Engineer: An exposed methionine marks our site on the target, a carboxypeptidase regulatory-like domain-containing protein from a Planctomycetota bacterium.

Target: MRSRLAPVASVLAACLLLTGCQRIANVSGTVRVDGKPAKGLIVVFDPQATDAPRGVATTEGDGRYTVRRLGPGAKSGVPIGSYAVKVMADADNPASPKVPASYASGSALSFEVKGGGNTFDIDISNK

Starting nanobody: EVQLLESGGGLVQPGGSLRLSCAASGFPGRTIVMSWVRQAPGKGPEWVSGIFVKGGLTYYADSVKGRFTISRDNSKNTLYLQMNSLRAEDTAVYYCAKYDLDDSSSSFIDYRGQGTLVTVSS

Predicted complex (target, then binder):
Amino acid sequence: MRSRLAPVASVLAACLLLTGCQRIANVSGTVRVDGKPAKGLIVVFDPQATDAPRGVATTEGDGRYTVRRLGPGAKSGVPIGSYAVKVMADADNPASPKVPASYASGSALSFEVKGGGNTFDIDISNK
Amino acid sequence: EVQLLESGGGLVQPGGSLRLSCAASGFPGRTIVMSWVRQAPGKGPEWVSGIFVKGGLTYYADSVKGRFTISRDNSKNTLYLQMNSLRAEDTAVYYCAKYDLDDSSSSFIDYRGQGTLVTVSS
């Protein structure tokens, strides 16, 4: 008597295939501080993947930001994957909105960048 | 005229130390990040470490955490990389890079120097 079980792990190995499957996706969003769009903030997308570039943006007058990756050409978007998201005030600009330090080092914000367009809106409270 | 001038590379034995410097001048925009990128022979570029000019947040590649320290001297507009416990796999050309915001066009600009060679060999 023989029993044969279908291999289950083969699908997972296929999903992990190829370092060459990494795609670049656009990321944008809006930052609000205490309910108001916030200009002049720095937004950082810190990748969990070792070889992925960091994403950086600054917020514009309506609080919108568009992420560009660090690296040659300052190109739009970042690789698909998981990111810790950090927000920092521009310390050299006294008009920059205040942001709690907890949104920078040790930030609990995270976002998974997927194929296609990505929107991540960030709401900051200074209580 | 804009300049990024790296220095401090050389030949060093495994376990040794080097300190790289990068002098930046003539840039019209606001610098957001300064970083060190290295490229080993026959390989693609690797982001080694970076520092956000405002607020001073630093980051490091896992391969160099605990061995390398990035710092910046605002008064001299100079970026440093202290490299300790050097290994053969640290052999590369090390580039200083700047990620600037041009306020007049709201565009980001990425600059890179010509590099300084670090060779770790016994």

Analyst: All structures and binding effects here come from computation, not measurement. Numbering is sequential along each chain.

Engineer: In CDR2, Tyr59 touches target Arg54. In CDR3, Leu101 grazes target Thr58, and Phe108 covers target Ala57, Thr58 and Arg68. Would binding be better or worse after p.Tyr59Val/p.Leu101Tyr/p.Phe108Thr?

Analyst: Worse, as predicted, with no reliable pose. Shrinking two aromatics may cost packing.

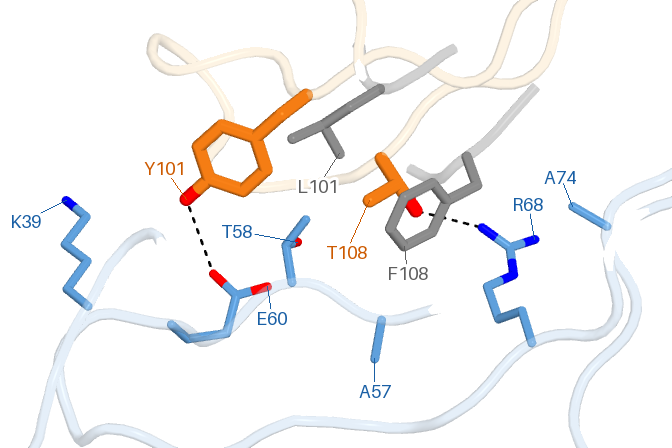
p.Phe108Thr/p.Leu101Tyr near Thr58 and Arg68, with old side chains gray, new ones orange and target residues blue. In every panel, a dashed line is a polar contact in that particular model; the text follows the consensus of the predictions, so the two can differ.

Engineer: CDR2's Lys54 forms a salt bridge with target Asp92, and Leu57 meets target Met88. CDR3's Asp110 touches target Gly71 and Pro72 and hydrogen-bonds to Gly73's backbone. Up, down or flat after p.Lys54Tyr/p.Leu57Phe/p.Asp110Thr?

Analyst: Predicted binding goes down. Placement is uncertain, but the rings may crowd the site.

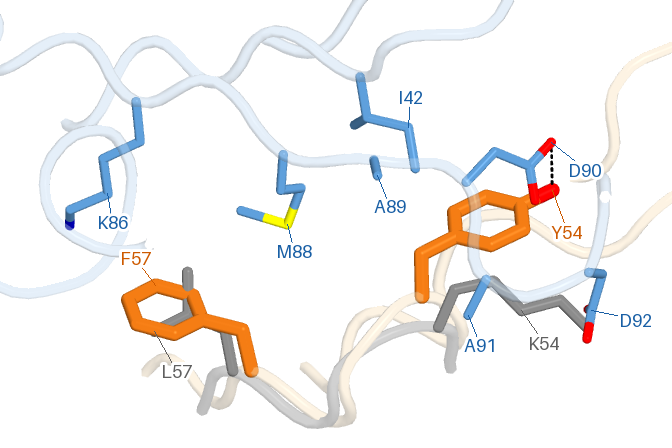
p.Lys54Tyr/p.Leu57Phe beside target Met88 and Asp92.

Engineer: CDR2's Phe52 lies against target Ile42, Val44, Val56 and Met88. Does p.Phe52Thr/p.Lys54Asn/p.Phe108Trp tend to improve or spoil binding?

Analyst: It is predicted to spoil it. No dependable pose emerges; threonine probably covers that hydrophobic patch poorly.

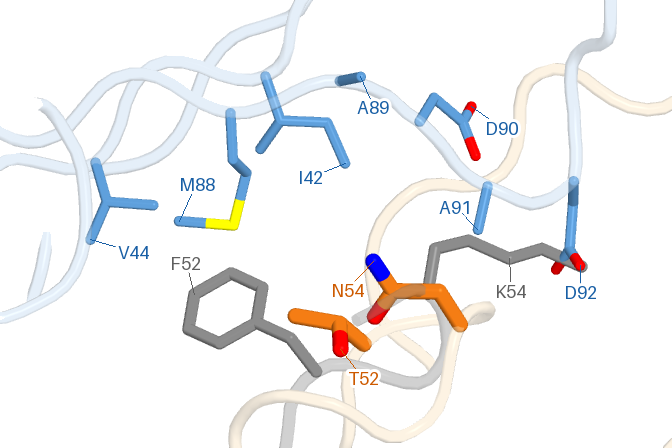
p.Lys54Asn/p.Phe52Thr near target Val44, Met88 and Asp92.

Engineer: CDR1's Val33 touches target Leu70. Does p.Val33Tyr/p.Phe52Thr/p.Lys54Tyr strengthen, weaken or preserve binding?

Analyst: Weakens, by this estimate, and the pose is unresolved. Losing Phe52 is again a suspect, though never in isolation.

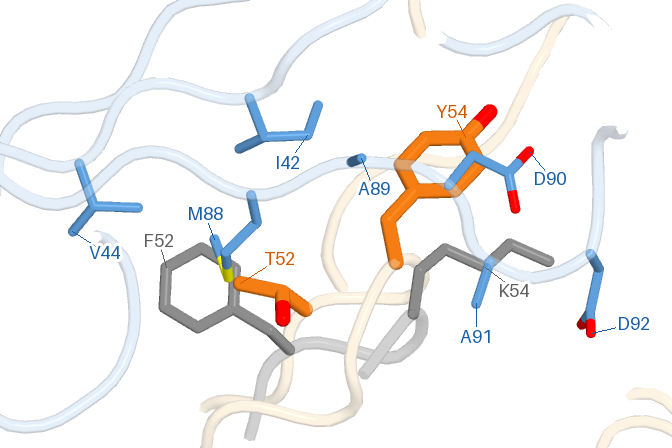
p.Lys54Tyr/p.Phe52Thr near target Ile42, Met88 and Asp92.

Engineer: Would p.Lys54Ser alone, replacing target Asp92's partner, make a stronger or weaker candidate?

Analyst: Stronger, as modelled, and it becomes the baseline. Ser54 hydrogen-bonds to the backbone of target Ala89 and Ala91 and rests against Asp90, while binder Asp110 loosens from target Pro72. A small hydroxyl apparently suits the Ala89 loop better than a long, charged chain.

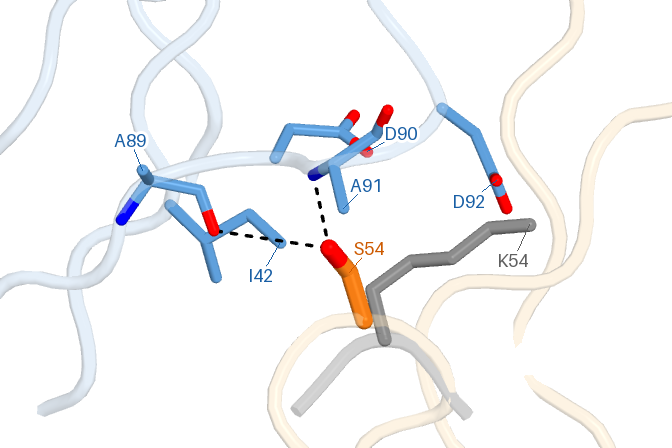
p.Lys54Ser beside target Ala89 through Asp92.

Engineer: Is binding preserved in p.Ser54Met/p.Tyr59Met/p.Phe108Asp, which changes the partners of that loop and of target Arg54 and Arg68?

Analyst: No, predicted binding falls sharply, without a trustworthy pose. Losing the serine hydroxyl and two rings could all contribute.

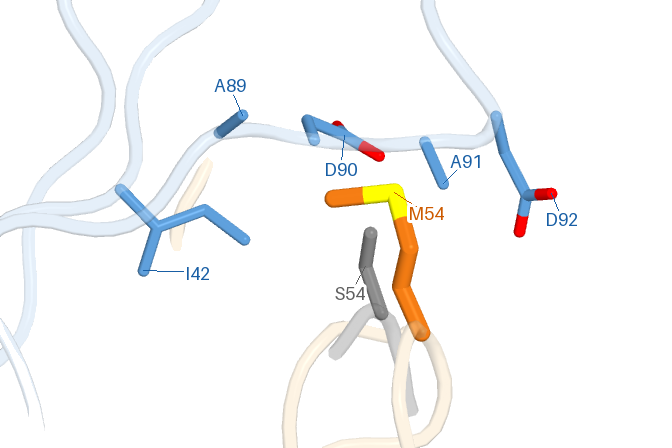
p.Ser54Met laid onto the earlier pose, near target Ala89 and Ala91.

Engineer: Asp110 now only brushes target Gly71 through Ala74. Better or worse after p.Asp110Tyr?

Analyst: Worse, by prediction. Tyr110 meets target Pro72, binder Asp62 hydrogen-bonds to target Thr50, and binder Tyr99 trades target Val56 for Gly71. These contacts don't explain the decline.

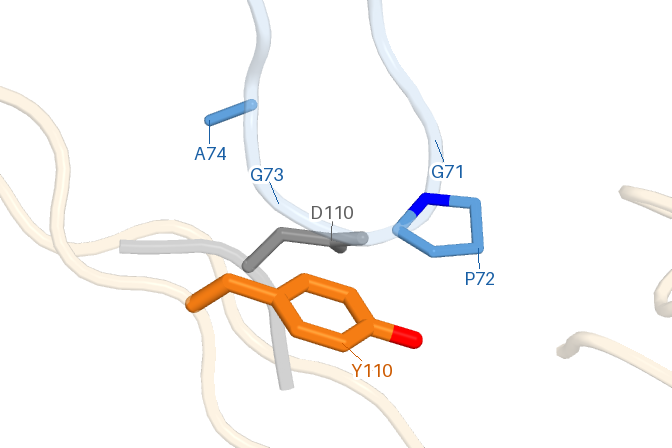
p.Asp110Tyr beside target Pro72 and Gly73.

Engineer: CDR1's Arg30 pairs with target Asp90, Ser54 holds the same loop, and Leu57 touches target Met88. Up, down or flat after p.Arg30Thr/p.Ser54Glu/p.Leu57Tyr?

Analyst: Far down in predicted binding. Placement is unreliable, but removing a positive charge and adding a negative one likely disagrees with this acidic loop.

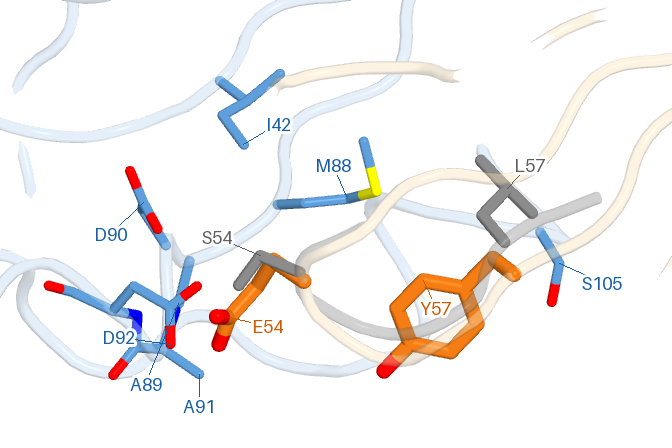
p.Ser54Glu/p.Leu57Tyr laid onto the earlier pose, near target Met88 and Asp90.

Engineer: In CDR3, Ser106 hydrogen-bonds to target Glu60, while Ile109 has no lasting contact. Does p.Ser54Glu/p.Ser106Gly/p.Ile109Val improve or spoil binding?

Analyst: It is expected to spoil it badly, with no settled pose. Glu54 may again repel the target's aspartates, and glycine lacks Ser106's hydroxyl.

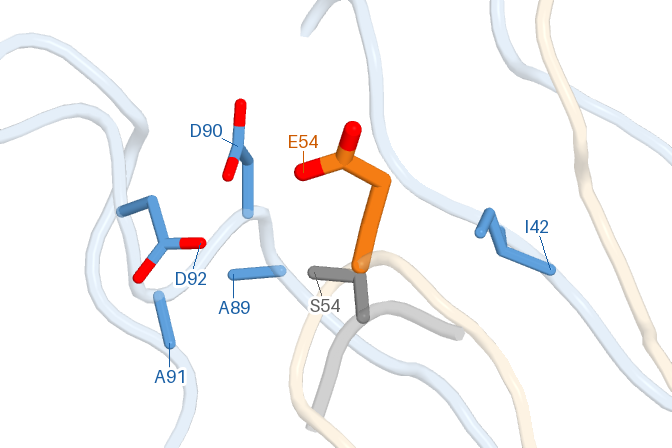
p.Ser54Glu near target Asp90 and Asp92.

Engineer: CDR3's Tyr99 rests on target Val56, Leu70 and Ala74. What is your estimate for p.Leu57Gln/p.Tyr99Met/p.Ser106Asn, which also changes the partners of target Met88 and Glu60?

Analyst: Binding weakens greatly, by this estimate. The pose is uncertain; poorer hydrophobic packing is plausible.

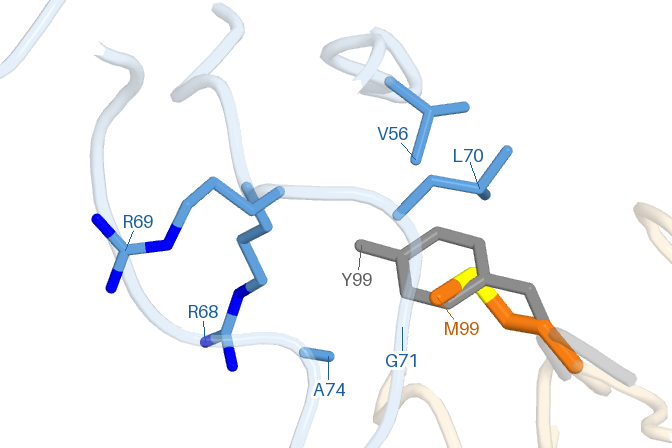
p.Tyr99Met among target Val56, Leu70 and Ala74.

Engineer: CDR1's Ile32 touches target Ile42. Is p.Ile32Trp/p.Ser106His/p.Ile109Leu a stronger or weaker candidate?

Analyst: Much weaker, as computed, with no convincing placement. Tryptophan may be too bulky, though the other mutations could contribute.

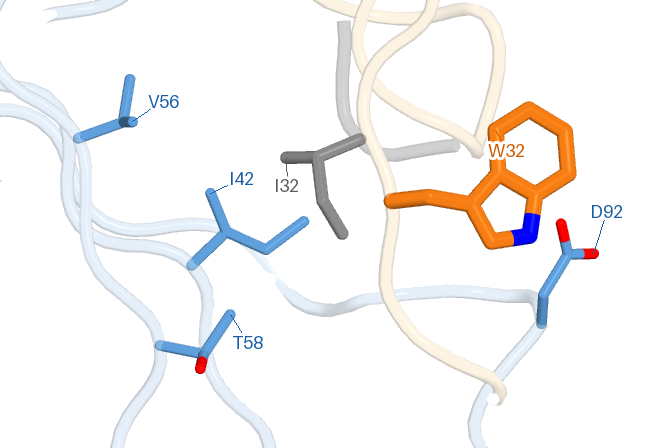
p.Ile32Trp near target Ile42 and Thr58.

Engineer: Ser107 has no stable partner, Phe108 covers target Ala57, Thr58 and Arg68, and Asp110 skims the target's Gly73 loop. Is binding preserved in p.Ser107Asp/p.Phe108Ile/p.Asp110Glu?

Analyst: Preserved and improved, by prediction, so all three join the baseline. Asp107 forms a salt bridge with target Arg68, Ile108 meets target Val56, and Glu110 lies against target Pro72 and hydrogen-bonds to Gly73's backbone. Binder Phe52 and Tyr99 leave Val56, and Tyr99 bonds to target Gly71's backbone. Charge pairing and glutamate's reach may help, but no single mutation can take the credit.

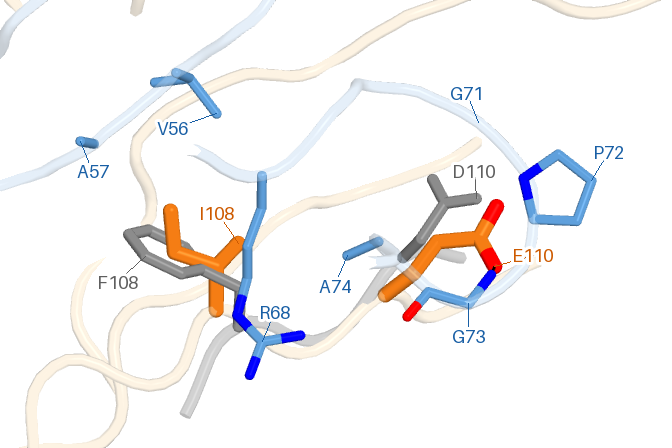
p.Phe108Ile/p.Asp110Glu near target Val56, Arg68 and Gly73.

Engineer: Leu101 now rests on target Thr58; its CDR3 neighbors Asp102 and Ser104 lack consistent contacts. Better or worse after p.Leu101Ser/p.Asp102Ser/p.Ser104Gly?

Analyst: Better, as modelled, making this the baseline. Ser101 only grazes Thr58 and the others still lack partners, so contacts don't explain the gain.

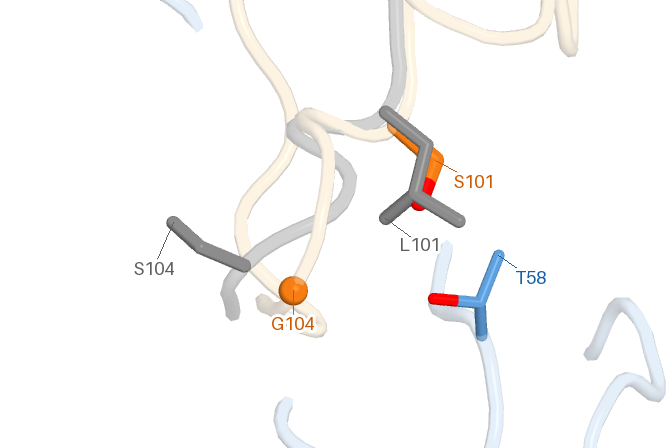
p.Leu101Ser/p.Ser104Gly with target Thr58.

Engineer: Ser54 bonds to target Ala91, Ser106 to target Glu60, and Asp107 pairs with target Arg68. Up, down or flat after p.Ser54Thr/p.Ser106Met/p.Asp107Lys?

Analyst: About flat, by prediction, so the baseline stays. Thr54 bonds to target Ala89's backbone, Met106 lies against target Glu60, Arg64 and Tyr65, and Lys107 hardly meets Arg68. Added packing may offset the lost salt bridge.

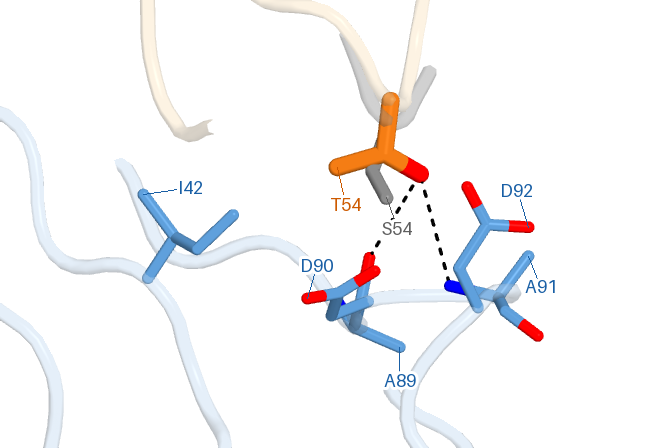
p.Ser54Thr beside target Ala89 and Asp90.

Engineer: Tyr99 touches target Leu70 and Ala74 and bonds to Gly71. Does p.Tyr99Leu/p.Ser101Asp/p.Asp107Arg strengthen, weaken or preserve binding?

Analyst: Weakens greatly, by this estimate. Leu99 keeps only Leu70, and Arg107 has no steady partner. Those losses probably outweigh Asp101's new hydrogen bond to target Thr58 and Arg30's added packing against target Asp90.

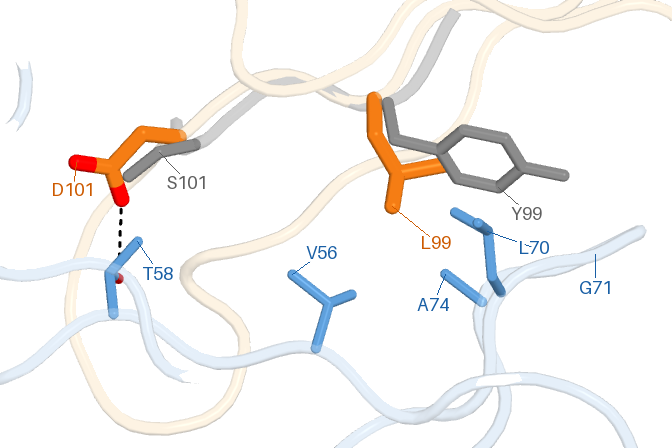
p.Tyr99Leu/p.Ser101Asp near target Thr58, Leu70 and Gly71.

Engineer: Which design ranks best overall?

Analyst: The one carrying p.Lys54Ser/p.Leu101Ser/p.Asp102Ser/p.Ser104Gly/p.Ser107Asp/p.Phe108Ile/p.Asp110Glu. It is predicted to bind far better than the start, with a confidently modelled interface.

Its sequence: EVQLLESGGGLVQPGGSLRLSCAASGFPGRTIVMSWVRQAPGKGPEWVSGIFVSGGLTYYADSVKGRFTISRDNSKNTLYLQMNSLRAEDTAVYYCAKYDSSDGSSDIIEYRGQGTLVTVSS

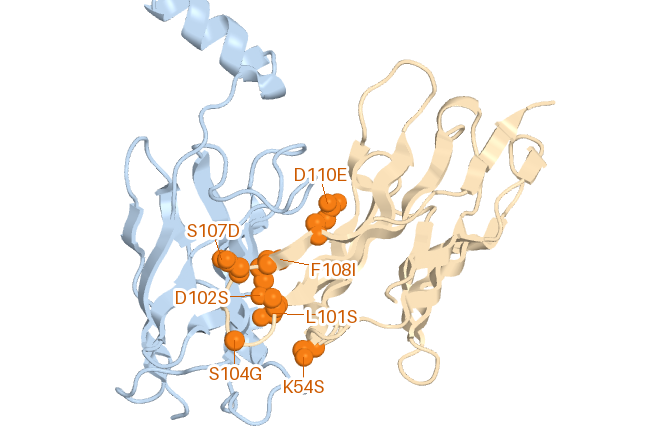
The final complex, with the target pale blue, the binder pale orange and side chains differing from the start as orange spheres.

Engineer: What does this target want from a binder?

Analyst: The predictions favor a hydrophobic center: Phe52, Ile32 and Leu57 over the target's Ile42, Val44 and Met88 patch, Val33 and Tyr99 on target Leu70, and Ile108 on target Val56.

Around it, they favor hydrogen bonds to the target's loop backbones, from a small hydroxyl at binder position 54, from Tyr99 and from Glu110. Arg30 and Asp107 complement the charges of target Asp90 and Arg68.

They disfavor tyrosine at binder position 110, and designs that put bulk or negative charge at 54, put tryptophan at 32, or remove the rings at 52, 59 or 99. Only Ser54 and Tyr110 are assessed alone; the other preferences are inferred from contacts and grouped mutations.